A binder for this site on a bacterial 4Fe-4S ferredoxin has to meet two kinds of chemistry at once. Proline, phenylalanine and valine offer nonpolar surface to bury, while nearby arginines, lysines and backbone groups need polar partners or continued access to water. The binder here is a nanobody.

Target sequence: MSGIKSTGVPSRELIESTFPSEERRKSGPFAVIECWQEIPCDPCVASCPFHSIADMQNINDLPVIDHSTCNGCGVCIAQCPGLAIFVIDETFGAEDEASIRIPHEFTPLPAVGDTVRALNRDGSFACEAKVIKVRNTKSKTPVIEIAIPARLILDVRAIEPLSRAKNI

Starting nanobody: QVQLQESGGGLVQPGGSLRLSCAASGTDISDDVLGWYRQAPGKERELVASIDSYGNTYYAESVEGRFTISRDNVKNTLYLQMNSLKPEDTAMYYCRDFWEDSWGQGTQVTVSS

The two are predicted to dock like this:
């Protein structure tokens, strides 16, 4: 955890620690939690429909996901106030393809079938990506699923807003 | 507007059975994650069971083997079959749609001798 507070970008080792076993990765979608701030926060623990996110021993502990019970449903993505949860599906598409579900607050939302610019954690361009699914409920953060190259599942974590300069 | 309406609660003797229903309107629940919560007096609301659109389920340890969650997407309805009821199952039971963040008004279940 050291270093991330000063740069805002986690080490590769820390990113890899959010992933389940290779066997679990092959079985379907799985959630990863990239919440590395040691502050009191538990909406993901409290809201998980399958109790796959462990209760914290201390309020300042980071949440831990049980990948054996997590089915990758993605409810936690929309619940996280820090926008720190993602669902990755390495079984999507061809062998060199994957999908990722990303929280995306910016309007207008892309539509299914659009090509968007997928971004790394630092905001830099990663790839063009096709939008597979858009879930927009009025009370929750929208969740966008995009198709990406499998080699980028450790890297892509955002979508460039369609209106790059607008906050209304 | 999404609305959830519970029914089927009541008074039952220990060892008895009840079936709760939760009818949804204003949304199609077919692609949603749904669940039942309960709240006993003086206690926090707790998740009892949940079900996703693929039929995967979760049960709290206190009810596993006795309760069965199910859904009927044609009727747009969620169910909770409660068997072998115990006094500690006494609570107000609420259904929830996790994606819509919607709750029902609750139905009372009372298990007493």
């Amino acid at each position: 955890m050291s270093g991330i507070k000063s740069t805002g970008v986690p080490s590769r080792e820390l990113i890899e620690s959010t992933f389940p076993s290779e066997e679990r990765r092959k079985s379907g979608p799985f959630a990863v939690i990239e919440c590395w701030q040691e502050i009191p926060c538990d909406p993901c623990v409290a809201s998980c429909p399958f109790h796959s996110i462990a209760d914290m021993q201390n309020i300042n502990d980071l949440p831990v996901i049980d990948h054996s019970t997590c089915n990758g449903c993605g409810v936690c993505i929309a619940q996280c106030p820090g926008l720190a949860i993602f669902v990755i599906d390495e079984t999507f598409g061809a062998e060199d393809e994957a999908s990722i579900r990303i929280p995306h607050e910016f309007t207008p939302l892309p539509a299914v079938g659009d090509t968007v610019r997928a971004l790394n954690r630092d905001g830099s361009f990663a790839c063009e990506a096709k939008v597979i699914k858009v879930r927009n409920t009025k009370s929750k953060t929208p969740v966008i699923e995009i198709a990406i190259p499998a080699r980028l599942i450790l890297d892509v974590r955002a979508i460039e807003p369609l209106s790059r300069a607008k906050n209304i | 507007q999404v609305q959830l309406q519970e029914s089927g609660g009541g008074l039952v003797q220990p060892g008895g059975s009840l079936r709760l229903s939760c009818a949804a309107s204003g949304t199609d629940i077919s692609d949603d994650v749904l669940g039942w919560y309960r709240q006993a007096p003086g206690k926090e609301r707790e998740l009892v069971a949940s079900i996703d659109s693929y039929g995967n389920t979760y049960y709290a340890e206190s009810v596993e083997g006795r309760f069965t969650i199910s859904r009927d997407n044609v009727k747009n309805t969620l169910y909770l079959q409660m068997n072998s009821l115990k006094p500690e199952d006494t609570a107000m039971y609420y259904c929830r749609d996790f994606w819509e963040d919607s709750w029902g008004q609750g139905t009372q279940v009372t298990v007493s001798s």

Every structure and every effect on binding below comes from computational prediction, and none has been measured. Numbering runs sequentially along each chain and follows no antibody scheme. Substitutions are always in the binder, and each design is compared with the parent sequence, the best one up to that point.

## Design 1: positions 31 and 50

The substitutions are D to G at position 31 in CDR1 and S to Y at position 50 in CDR2. D31 forms salt bridges with target K133 and R135, plus a backbone hydrogen bond to R135. S50 rests on target P49 and hydrogen bonds to its backbone. The pair is worth a look because it leaves predicted binding about where it was.

The binder adopts a different pose, with G31 making a backbone hydrogen bond to target R101 and Y50 lying against F50 and N71. The new contacts may offset the lost ones, so the tie does not show that the salt bridges are dispensable. The parent stays.

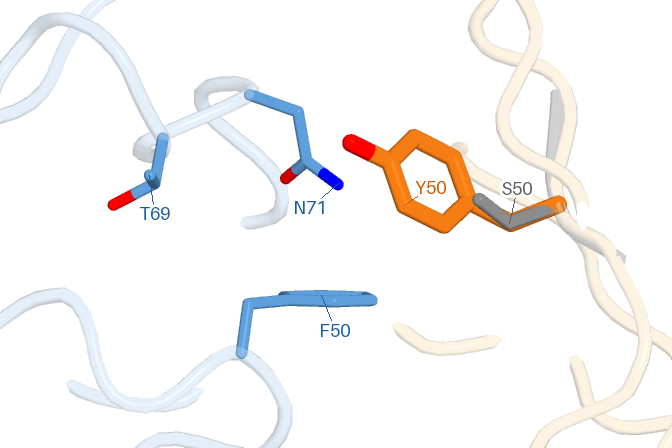
S to Y at position 50 near target F50, T69 and N71, with the old binder laid onto the new pose; in close-ups the old side chain is gray, the new one orange and target residues blue. The close-ups each come from a single predicted structure, whose polar contacts are dashed; the discussion ignores those that don't recur across predictions.

## Design 2: positions 56 and 101

Next come N to T at position 56 in CDR2 and D to V at position 101 in CDR3. N56 only grazes target F50 and N71, and D101 leans on target K140. Relative to the parent sequence, this design is predicted to bind about the same.

T56 remains marginal, and V101 touches target S139 and K140. D101 has no salt bridge to lose, which may explain why its charge seems to matter little. Neither substitution is kept.

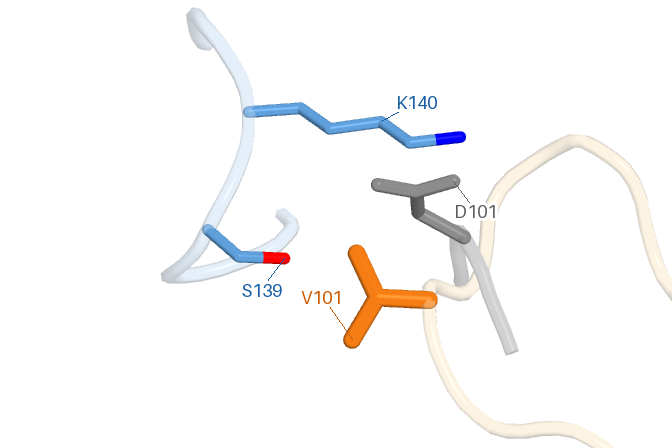
D to V at position 101, with target S139 and K140.

## Design 3: positions 33 and 58

This design has V to Y at position 33 in CDR1 and Y to F at position 58 in CDR2. V33 nestles among target P49, F50, C73 and V75, while Y58 contacts F50 and H51 and hydrogen bonds to H51. Flagging this pair: predicted to be looser than the parent.

The pose shifts. Y33 retains only target C73 and V75, and F58 only F50. Binder S50 loses target P49 and binder D52 loses F50, although binder L47 gains F50 and Y54 gains a hydrogen bond to target E145. Tyrosine may be too bulky at 33, but the missing hydroxyl at 58 could also contribute.

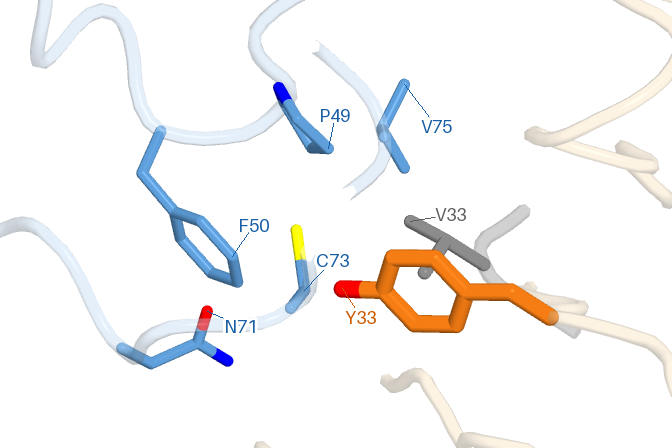
V to Y at position 33, with target P49, F50, N71, C73 and V75.

## Design 4: positions 52 and 100

Here the substitutions are D to Y at position 52 in CDR2 and E to Q at position 100 in CDR3. D52 touches target F50 and hydrogen bonds to N71, whereas E100 just brushes target T137. With these changes, predicted affinity rises.

Y52 spreads across target F50, N71 and C73 and hydrogen bonds to R101, and binder S50 now also reaches F50. Q100 only skims target K138. The tyrosine is the likelier cause, since its ring covers more surface and spares a carboxylate from sitting against phenylalanine, though it is not tested alone. Both substitutions enter the parent sequence.

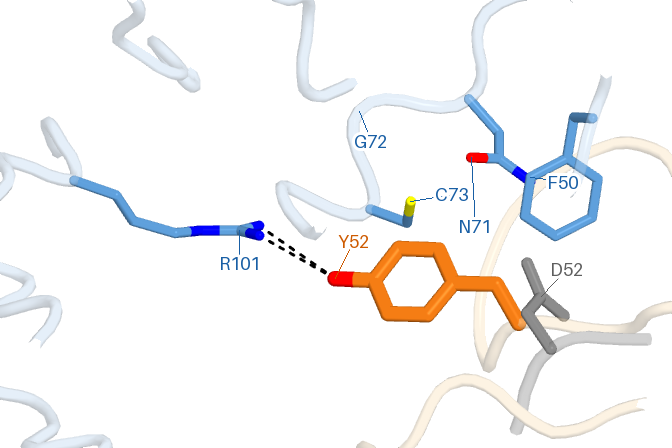
D to Y at position 52, with target F50, N71, G72, C73 and R101.

## Design 5: positions 52 and 98

Y to F at position 52 is paired with F to W at position 98 in CDR3. Y52 holds the contacts just described, and F98 sits against target P49 and V75. My read is a large loss in predicted affinity.

No reliable pose emerges, so there are no new contacts to interpret. Phenylalanine cannot hydrogen bond to target R101 through its side chain, and tryptophan may crowd P49 and V75, but the effects cannot be separated.

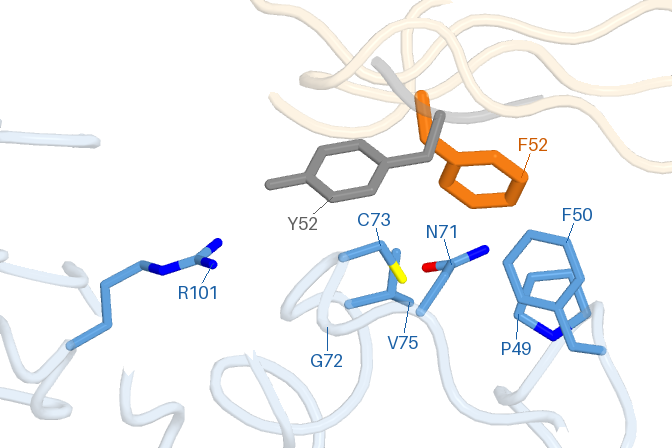
Y to F at position 52, with target P49, F50, N71, G72, C73, V75 and R101.

## Design 6: positions 98 and 99

The changes are F to S at position 98 and W to N at position 99. F98 covers target P49 and V75, and its CDR3 neighbour W99 lies over G74, V75, R135 and V143. Against the parent, this variant's predicted binding is far worse.

The binder cannot be placed with confidence. Trading two aromatic side chains for small polar ones probably removes much of the nonpolar contact around target V75.

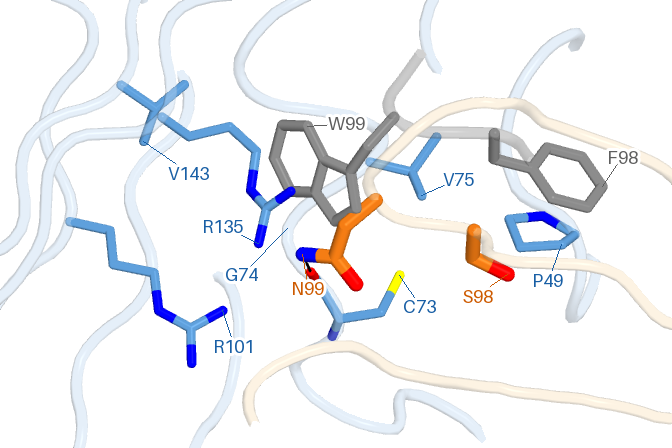
W to N at position 99 and F to S at position 98, with target P49, C73, G74, V75, R101, R135 and V143.

## Design 7: positions 33 and 51

This design combines V to L at position 33 with I to W at position 51 in CDR2. V33 meets target P49, F50, C73 and V75, while I51 scarcely reaches F50. The combination deserves a look because it sharply impairs predicted binding.

L33 keeps target F50 and C73 but loses P49 and V75, and W51 finds no consistent partner. Leucine may fit less well than compact valine, or tryptophan may disturb the nanobody's own packing.

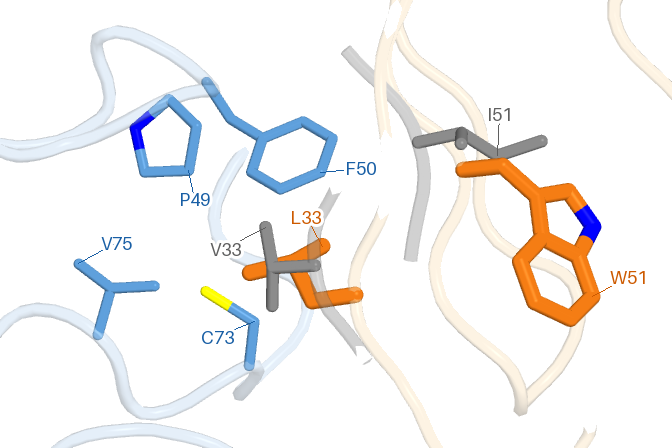
V to L at position 33 and I to W at position 51, with target P49, F50, C73 and V75.

## Design 8: positions 31 and 52

The substitutions are D to E at position 31 and Y to Q at position 52. D31 pairs with target K133 and R135, and Y52 spans F50, N71, C73 and R101. Relative to the parent, the design is expected to bind worse.

E31 keeps the salt bridge to target K133 and the backbone bond to R135, but loses the R135 salt bridge. Q52 touches target F50 and C73 and hydrogen bonds to N71 instead of R101. Both the longer acid and the missing ring are plausible costs.

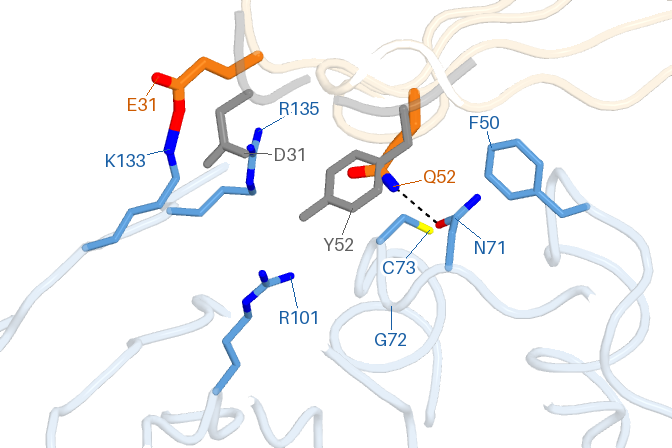
Y to Q at position 52 and D to E at position 31, with target F50, N71, G72, C73, R101, K133 and R135.

## Design 9: positions 50 and 52

S to A at position 50 comes with Y to V at position 52. S50 touches target P49 and F50 and hydrogen bonds to the P49 backbone, while Y52 extends from F50 to R101. Flagging these two: predicted to be much looser than the parent.

A50 touches only target F50, and V52 only F50 and N71. Binder V33 also loses target P49, and binder D32 loses its salt bridge to R135. Nonpolar character alone seems insufficient here, as both replacements give up reach and a hydroxyl.

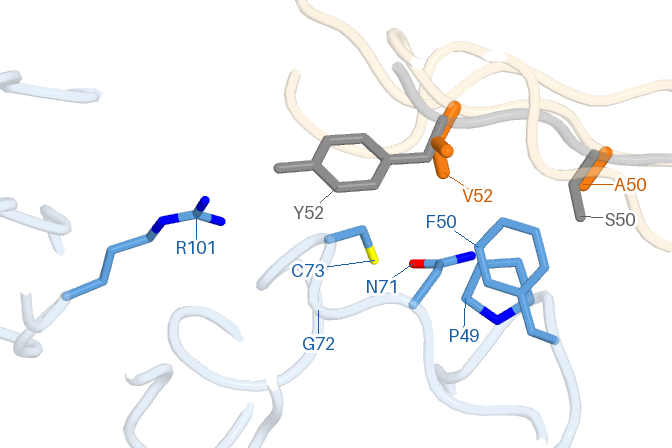
Y to V at position 52 and S to A at position 50, with target P49, F50, N71, G72, C73 and R101.

## Design 10: positions 33 and 52

Next are V to P at position 33 and Y to N at position 52. Both original residues touch target F50 and C73, with V33 also meeting P49 and V75, and Y52 meeting N71 and R101. Once they are replaced, predicted affinity falls.

P33 retains only target C73 and V75. N52 touches F50 and hydrogen bonds to N71, much like the starting aspartate, and binder L47 picks up target H51. Thinner coverage of the nonpolar patch is a likely cause.

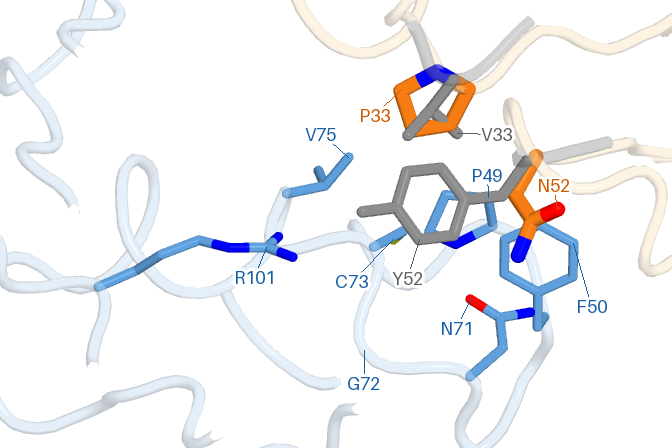
Y to N at position 52 and V to P at position 33, with target P49, F50, N71, G72, C73, V75 and R101.

## Design 11: positions 32 and 54

This design has D to F at position 32 in CDR1 and Y to P at position 54 in CDR2. D32 forms a salt bridge with target R135. Y54 lies along target G28, P29 and N71, with a hydrogen bond to the S27 backbone and a backbone bond to N71. My read is no real difference in predicted affinity.

F32 hardly reaches target R135, and P54 has no stable contact. Binder Y52 also loses its bond to target R101, and W99 loses V143. The contacts do not explain why so much can go without a penalty. The parent stays.

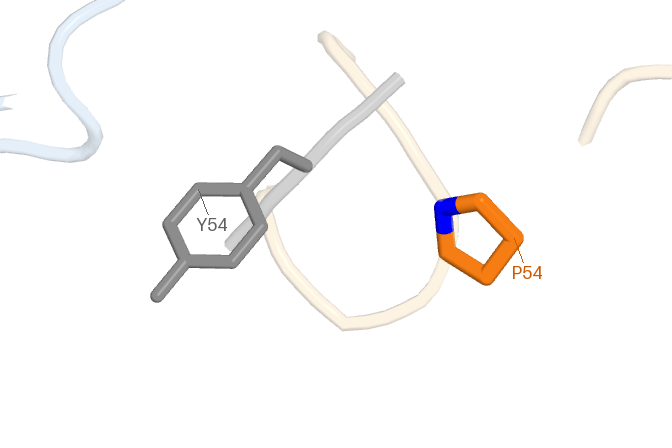
Y to P at position 54, with the old binder laid onto the new pose and no target residue close enough to draw.

## Design 12: positions 56 and 98

The substitutions are N to V at position 56 and F to Y at position 98. In the current parent, N56 makes a backbone hydrogen bond to target N71, and F98 contacts P49 and V75. Compared with that parent, the variant is computed to bind worse.

V56 touches target N71 without the bond, Y98 keeps P49 and V75, and binder D101 gains a hydrogen bond to target S139. The cost may come from the lost backbone bond or from placing a hydroxyl in nonpolar surroundings.

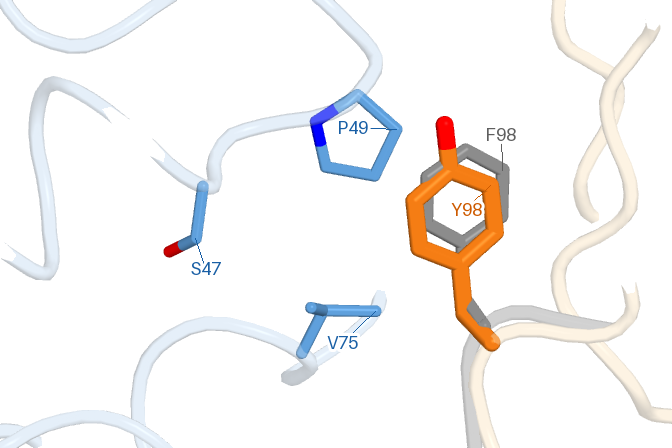
F to Y at position 98, with target S47, P49 and V75.

## Design 13: positions 54 and 57

Y to F at position 54 is paired with T to V at position 57, both in CDR2. Y54 hydrogen bonds to the target S27 backbone and contacts G28, P29 and N71, while T57 only grazes target F50. This pair merits a look because it improves predicted binding.

F54 lies against target S27, G28, P29 and N71 and keeps the backbone bond to N71. V57 remains peripheral. The tyrosine's hydrogen bond may not repay the cost of taking its hydroxyl out of water, though valine could instead help by steadying the binder. Both substitutions are carried forward.

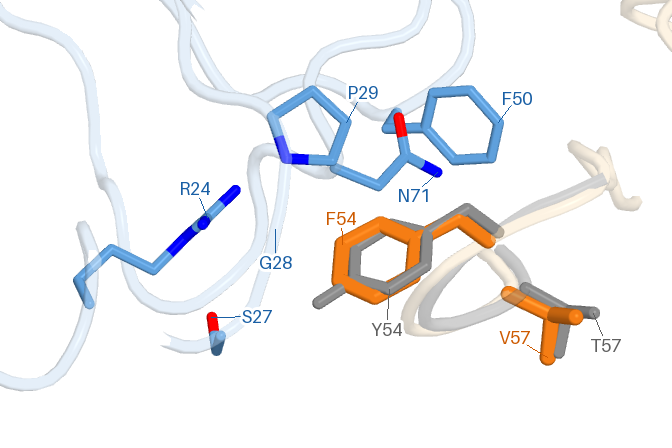
Y to F at position 54 and T to V at position 57, with target R24, S27, G28, P29, F50 and N71.

## Design 14: positions 54 and 58

Here the changes are F to L at position 54 and Y to I at position 58. F54 covers target S27 through P29 and N71, and Y58 rests against F50 and H51. Relative to the parent, the design is predicted to bind far worse.

The pose moves, leaving L54 without a lasting contact and I58 on target N71. Binder V33 loses target P49, F50 and V75, while binder L47 gains F50. Since proline at 54 is tolerated in design 11, I suspect the missing ring at 58, but neither change is isolated.

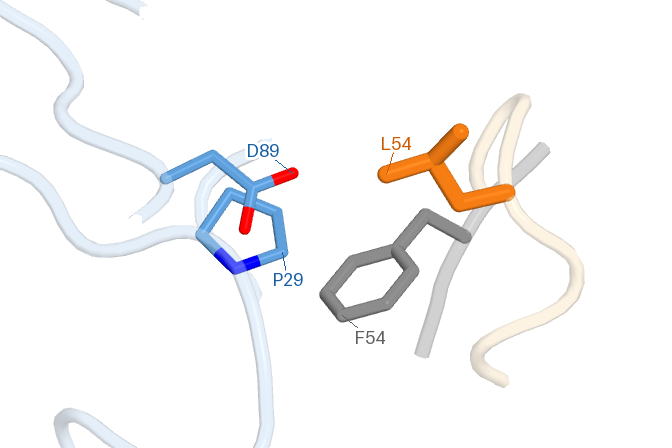
F to L at position 54 near target P29 and D89, with the old binder laid onto the new pose.

## Design 15: positions 52 and 58

This design takes Y to S at position 52 and Y to Q at position 58. Both tyrosines touch target F50, with Y52 also reaching N71, C73 and R101, and Y58 reaching H51. Flagging this pair: expected to be looser than the parent.

S52 and Q58 each keep only target F50. Binder F54 loses target S27, G28 and its backbone bond to N71, although binder N56 gains side-on contact with N71. The tyrosines may help seat the whole CDR2 loop.

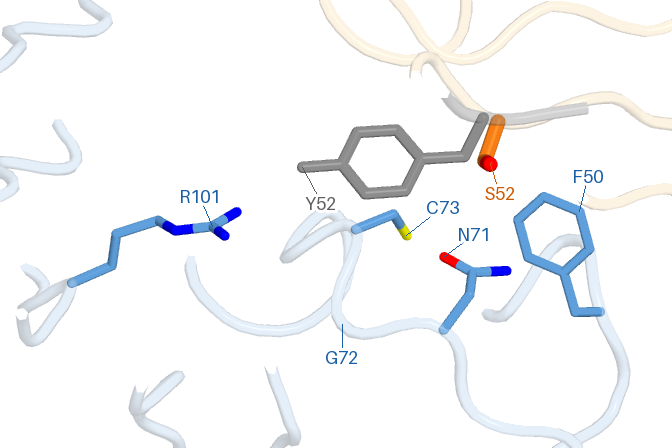
Y to S at position 52, with target F50, N71, G72, C73 and R101.

## Design 16: positions 58 and 98

The substitutions are Y to F at position 58 and F to V at position 98. Y58 contacts target F50 and H51, and F98 contacts P49 and V75. With both changed, predicted affinity falls steeply.

The prediction settles on no dependable pose. Valine may be too short to cover target P49 and V75, although F58 also appears in the weaker design 3 and may share the blame.

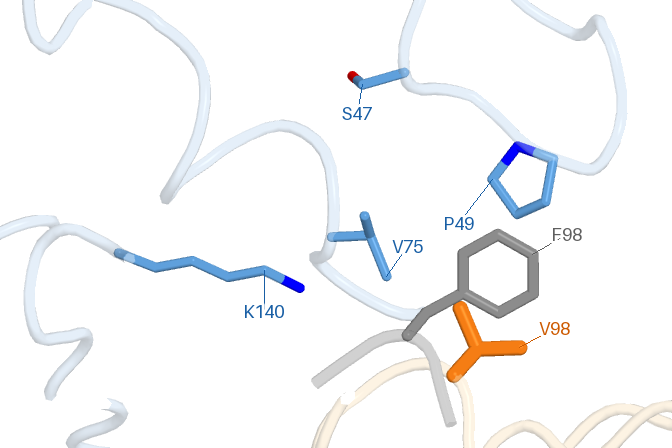
F to V at position 98, with target S47, P49, V75 and K140.

## What the target wants

The best sequence is design 13, which carries D to Y at position 52, Y to F at position 54, T to V at position 57 and E to Q at position 100. It is predicted to bind far better than the starting nanobody, with a confidently modelled interface.

Final nanobody: QVQLQESGGGLVQPGGSLRLSCAASGTDISDDVLGWYRQAPGKERELVASIYSFGNVYYAESVEGRFTISRDNVKNTLYLQMNSLKPEDTAMYYCRDFWQDSWGQGTQVTVSS

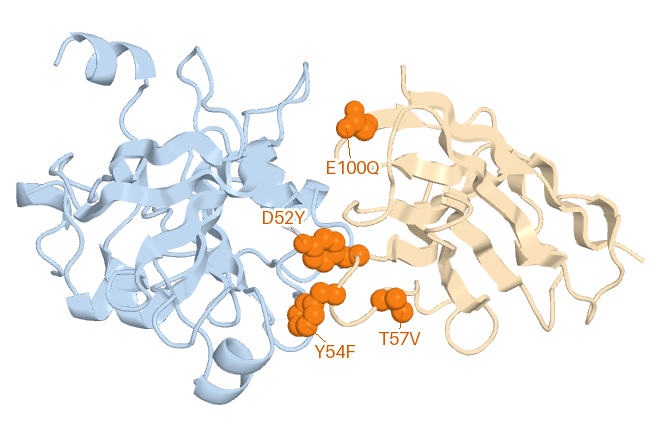
The whole final complex, with the target pale blue, the binder pale orange and side chains that differ from the start as orange spheres.

The predictions favor close nonpolar coverage of target P49, F50, C73 and V75. On the binder, that means a compact valine at 33, phenylalanine at 98 and tyrosines at 52 and 58. W99 extends the coverage toward target V143, and the unvaried framework residue L47 touches P49. Phenylalanine at 54 suits the target's S27 to P29 stretch, though a ring there is not always required.

Polar contacts border this core. Binder D31 pairs with target K133 and R135, S50 bonds to the P49 backbone, Y52 bonds to R101, and the backbone at 54 and 56 bonds to N71. Binder positions 32 and 101 appear more forgiving.

The predictions argue against enlarging V33 or making it proline, shrinking Y52, replacing Y58, or giving position 98 a larger, smaller or more polar side chain. Because every substitution comes with a partner, these preferences are inferences, best supported where several different replacements point the same way.